# A minibinder for a Nocardioides RimJ/RimL acetyltransferase

The starting design was a helical minibinder of 63 residues, set against a RimJ/RimL family protein N-acetyltransferase from Nocardioides. Nothing here was measured: the structures were predicted, and every outcome was inferred from them.

Target sequence: MSRLPALISTDRLRLVPVTMADAADMLAGRHQDRWHPDYPRPDDLDAATMVREDDTWGPRHIVLGRLAVGGIGCFGPPDDGETQVGYGLVEAARGSGVATEALRALTAETDRLGVRLRASVEPGNRASVRVLAKCGFTELRGSDEDGNLVMARPLPVHPAP

Starting design: MFEKLSEEHQKIVLSAAKSYKDMKGKISKEDFLELSAELFPDDEKAAKLAIKVLEEFIKEIEK

The binder's first helix ran along a target strand, placing Ile12, Ser15, Ser19, Asp22 and Met23 against the stretch from Thr138 to Ser143. From its second helix, Phe32 and Leu39 met target Leu140, while Leu35 rested on Pro123, Val129 and Leu149. Binder Glu34 and Glu38 formed salt bridges with Arg126 and Arg130 on a target helix. Throughout, residues numbered above 100 belong to the target, and the rest to the binder.

## Ser19 to Gln and Leu35 to Lys

This design was expected to be a far weaker binder than the start. Ser19 had hydrogen-bonded to the backbone of target Gly142, and Leu35 had covered a nonpolar patch, but the edited binder could not be placed reliably. Burying a charge or crowding the strand could each have been responsible.

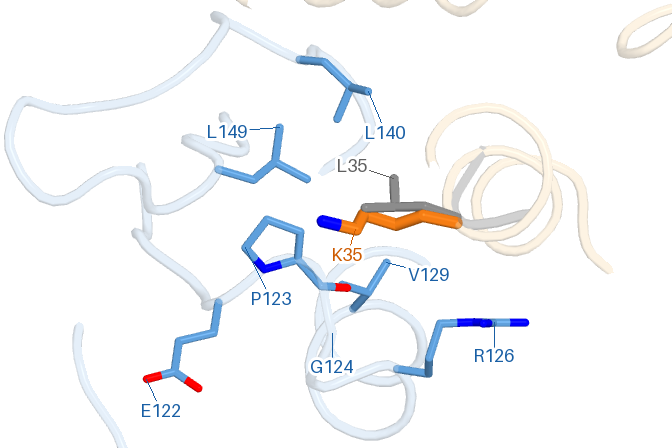
Leu35 to Lys, laid onto the earlier design's pose, with the old side chain gray, the new one orange and target residues including Pro123, Val129 and Leu149 blue. These views use one predicted model apiece and draw its polar contacts as dashes; the text counts only contacts that most of the models share.

## Leu39 to Met

Predicted binding was essentially unchanged, so the start remained the running best. Methionine kept leucine's contact with target Leu140 and also reached Ala133, Thr138 and Met151. The site apparently accepted a longer, flexible hydrophobic side chain, although touching more residues brought no advantage.

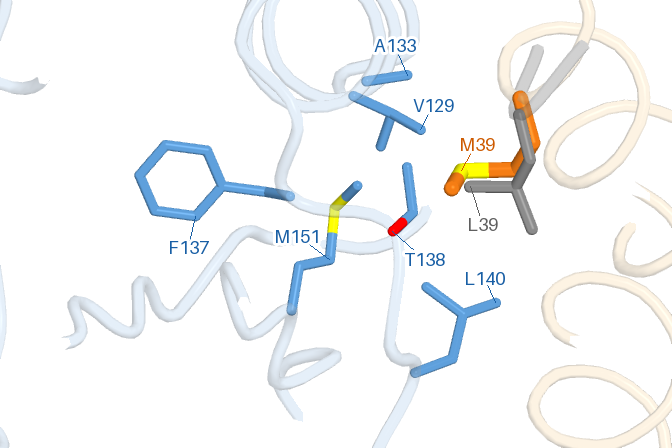
Leu39 to Met among target Ala133, Thr138, Leu140 and Met151.

## Asp22 to Thr and Leu35 to Glu

Together these edits were predicted to destabilize the complex severely. Thr22 kept the hydrogen bond to the backbone of target Ser143 but left Gly142. Glu35 retained Val129 and bonded to the Gly124 backbone, giving up Pro123 and Leu149. A carboxylate on that nonpolar patch was a plausible cause, though neither edit was tested alone.

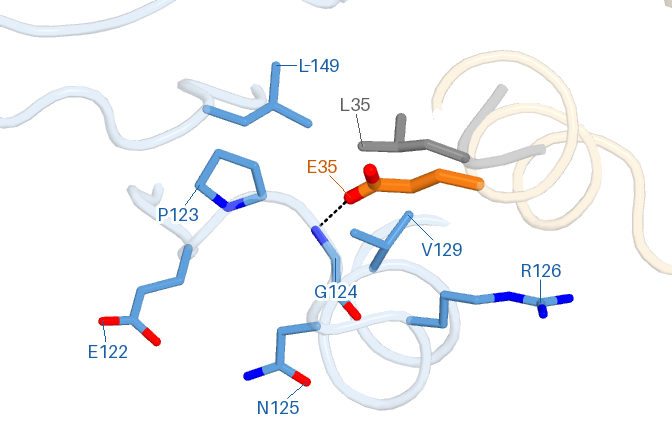
Leu35 to Glu beside target Pro123, Gly124, Val129 and Leu149.

## Phe32 to Leu

By the model, this design was less likely to bind than the running best. Phenylalanine had rested against target Leu140, which leucine only grazed. Binder Ser15 also lost Leu140, and new contacts from Ile27 and Leu35 did not compensate. The position seemed to benefit from the reach of an aromatic ring.

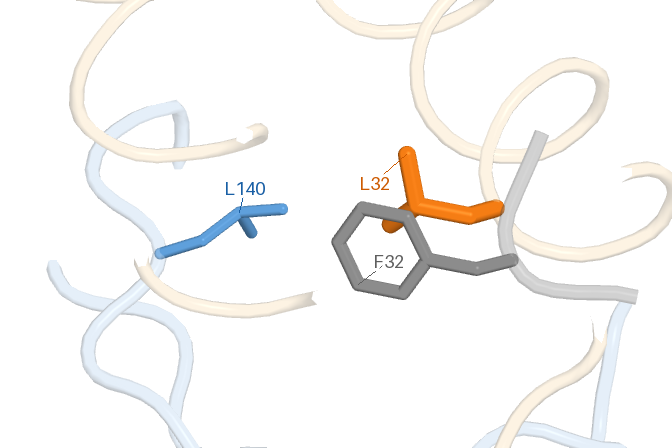
Phe32 to Leu next to target Leu140.

## Glu38 to Phe and Leu39 to Ser

A much weaker binder was expected from this pair, and no dependable bound arrangement emerged. One edit removed the charge that paired with target Arg130, while the other replaced a hydrophobic partner of Leu140 with a small polar side chain. Their costs could not be separated.

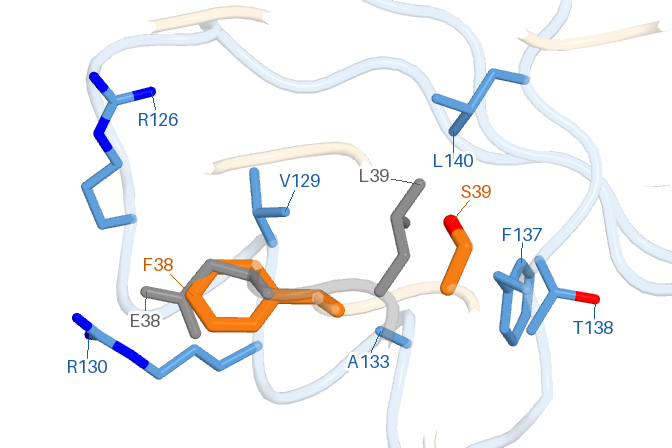
Glu38 to Phe and Leu39 to Ser, with target Val129, Arg130 and Leu140.

## Ser15 to Ile

This single edit made binding far less likely, by the model. Serine had lain against target Glu139 and Leu140, hydrogen-bonding to the latter's backbone; with isoleucine, the binder's placement became uncertain. Isoleucine branches right beside its own backbone, and bulk there may have obstructed the close approach of helix to strand.

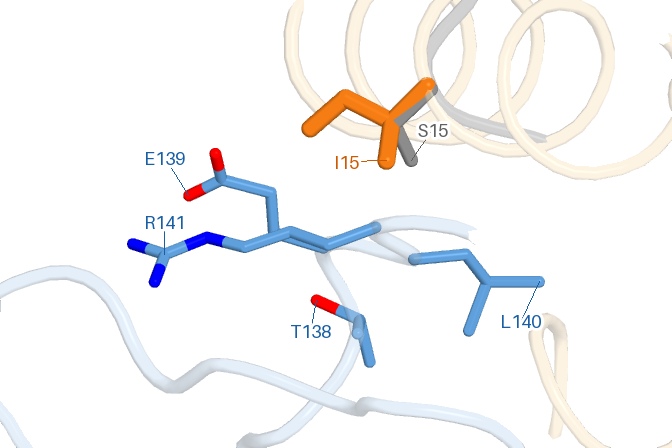
Ser15 to Ile, laid onto the earlier design's pose, beside target Thr138 through Arg141.

## Leu35 to Ile and Pro41 to Val

These edits were predicted to stabilize the complex, and both were carried into the new running best. Ile35 kept target Pro123 and exchanged Val129 and Leu149 for Arg126. Val41 added Ala133 to proline's contact with Lys134. Elsewhere, binder Ile27 reached Pro123 and Leu39 reached Thr138, while Ser15 stopped packing against Leu140. The reshaped nonpolar surface may have seated better, but neither edit could be credited alone.

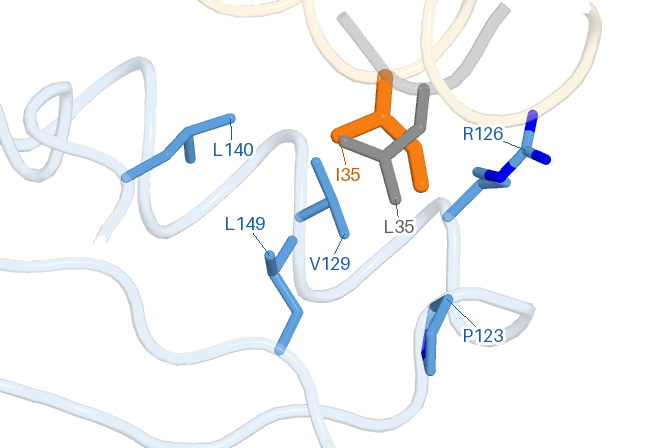
Leu35 to Ile among target Pro123, Arg126, Val129 and Leu149.

## Glu38 to Met and Val41 to Ala

The design was expected to bind about as well as the running best and was not kept. Met38 gave up the salt bridge but lay against target Arg126, Val129 and Arg130, while Ala41 made no consistent contact. Binder Asp31 gained Arg126, and Ile35 gained Val129. Either the lost interactions mattered little or the new packing offset them.

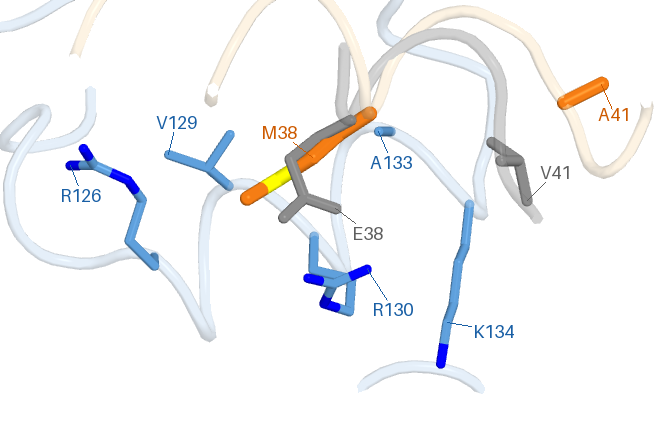
Glu38 to Met and Val41 to Ala, with target Arg126, Val129, Arg130, Ala133 and Lys134.

## Leu39 to Ala

The prediction for this edit was a greatly destabilized complex. Alanine still touched target Thr138 but fell short of Leu140. Binder Ser15 also lost Glu139, and Val41 lost Lys134. Since methionine had been tolerated, position 39 probably needed enough hydrophobic bulk to fill the space beside Leu140.

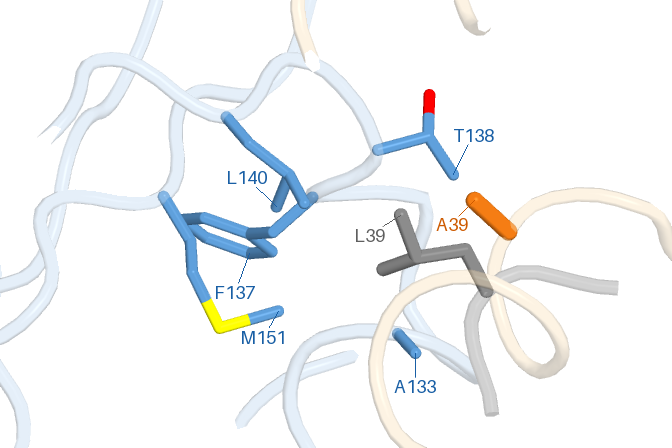
Leu39 to Ala near target Thr138, Leu140 and Met151.

## Leu49 to Ile

By the model, binding was about as likely as before, and the running best stood. Neither side chain, in the binder's third helix, made lasting contact with the target. Binder Ile35 picked up target Leu149 without apparent benefit.

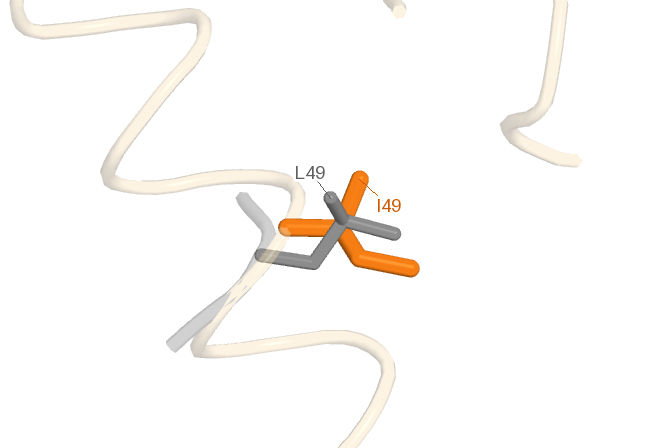
Leu49 to Ile, with no target residue near enough to draw.

## Asp22 to Leu

This edit left the predicted stability about level and was not carried forward. Leucine stayed against target Gly142 but could not make aspartate's hydrogen bonds to Ser143, and binder Lys26 lost its bond to that serine too. These bonds may have been worth little, as is common where water competes for polar groups.

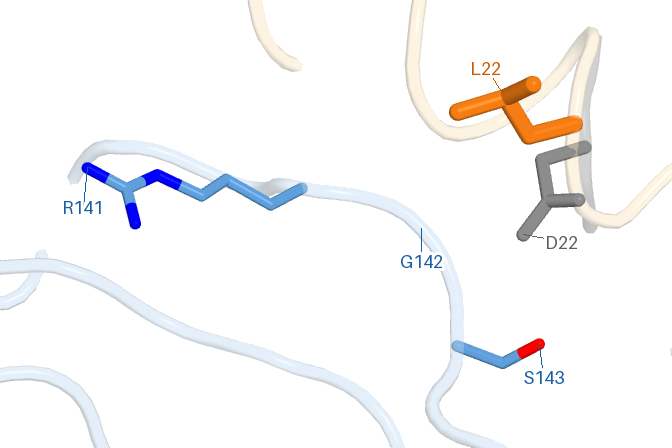
Asp22 to Leu beside target Arg141, Gly142 and Ser143.

## Phe32 to Tyr

With tyrosine, the design was expected to be a stronger binder, and it became the running best. The ring still rested on target Leu140, and binder Ser19 gained contact with Arg141. Keeping an aromatic ring fitted the earlier loss with leucine, but the added hydroxyl had no identified target partner, so the contacts did not fully explain the gain.

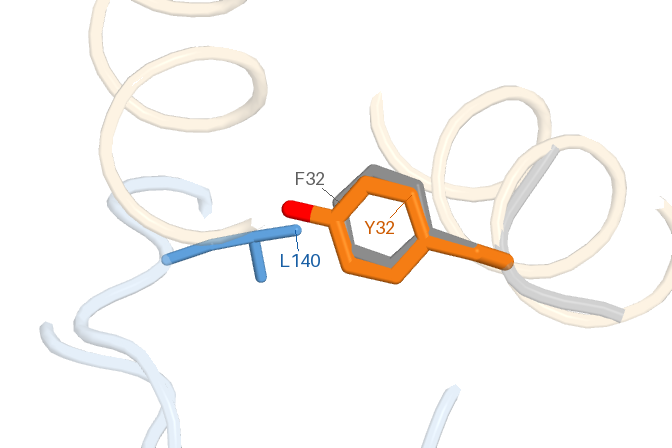
Phe32 to Tyr next to target Leu140.

## Ile27 to Pro and Leu39 to Ile

The pair was predicted to destabilize the complex sharply. Ile39 retained target Thr138 and Leu140, whereas Pro27 lost the loop's contact with Pro123. Binder Asp22 let go of Gly142 and Ser143, and the Lys24 backbone bonded to Ser143 instead. Proline's restricted backbone may have rearranged the loop, although a poor fit of isoleucine at 39 could not be excluded.

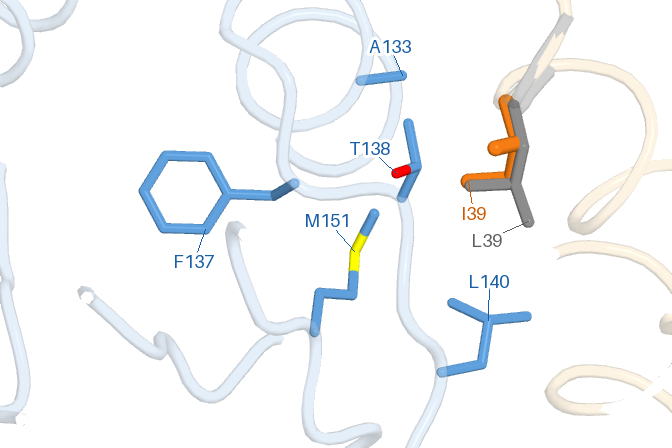
Leu39 to Ile among target Ala133, Thr138, Leu140 and Met151.

## Ile35 to Met

Methionine here was expected to give a weaker binder. It traded target Arg126 for Val129 and Leu149 while keeping Pro123, and binder Glu38 gained a salt bridge to Arg126. However, Tyr32 lost Leu140, Leu39 lost Thr138 and Ser19 lost Arg141. The longer side chain may have eased its neighbors away from the target strand.

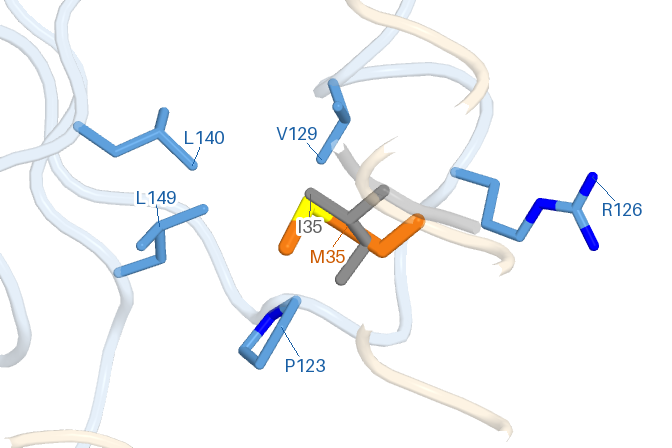
Ile35 to Met with target Pro123, Arg126, Val129 and Leu149.

## Ser15 to Leu

The model found this design about as likely to bind as the running best, so serine stayed. Leucine kept target Glu139 but lost the hydrogen bond to the Leu140 backbone. Binder Lys11 gained a salt bridge with Glu139, while Glu38 left Val129. The hydrogen bond thus looked replaceable, suggesting that isoleucine's problem had been its shape, though that edit was made on an earlier design.

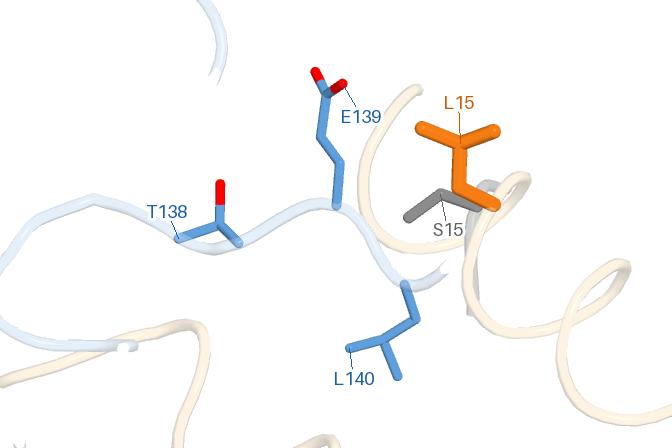
Ser15 to Leu beside target Thr138, Glu139 and Leu140.

## Met23 to Trp and Asp31 to Gln

These edits were predicted to destabilize the complex. Trp23 kept methionine's partners and added target Pro123 and Asn148, while Gln31, like aspartate, scarcely reached Arg126. Binder Asp22 and Lys26 each lost a hydrogen bond to Ser143, and Ser19 lost Arg141. The bulky indole may have disturbed the fit along the strand, but its effect was not isolated.

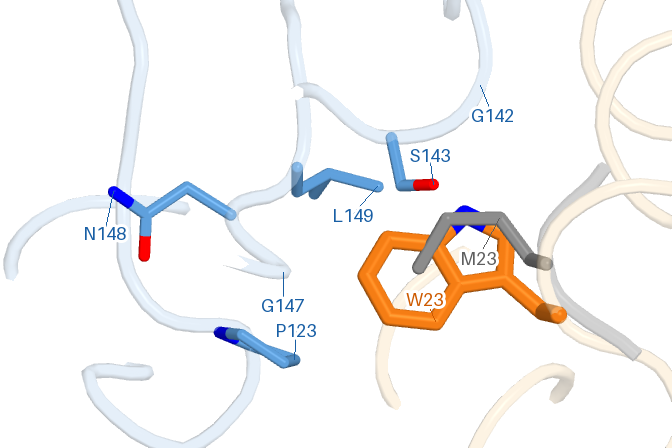
Met23 to Trp among target Pro123, Gly142, Ser143, Asn148 and Leu149.

## The final design

The overall best carried Leu35 to Ile, Pro41 to Val and Phe32 to Tyr. It was expected to be a far stronger binder than the start, and its interface was predicted with confidence.

Final design: MFEKLSEEHQKIVLSAAKSYKDMKGKISKEDYLEISAELFVDDEKAAKLAIKVLEEFIKEIEK

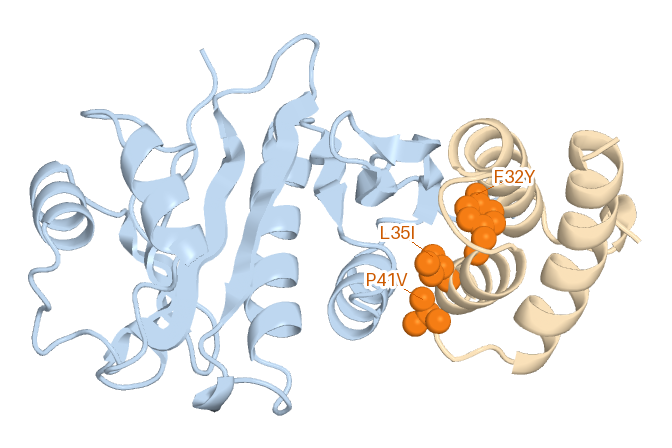
The whole final complex, with the target pale blue, the binder pale orange and the side chains that differ from the start as orange spheres.

## What this target wants from a binder

The predictions favored well-fitted hydrophobic packing around target Leu140 and Pro123, carried by binder positions 32, 35 and 39. Position 32 did best with an aromatic ring, preferably tyrosine. Position 39 suited leucine or methionine, and alanine was very costly. At 35, isoleucine outperformed methionine, although its gain over leucine came only together with Val41.

Along the target strand, the favored design kept Ser15 and Ser19 bonded to the backbone, with Met23 against Leu149. Some polar contacts appeared negotiable: designs lacking the hydrogen bonds from 15 or 22, or the salt bridge from 38, held their predicted binding.

The predictions argued against shrinking 32 or 39 and against isoleucine at 15. Less certainly, because they came in paired edits, they also disfavored either charge at 35, proline at 27 and tryptophan at 23. Added contacts alone were a poor guide, especially when neighboring residues lost their hold on the target strand.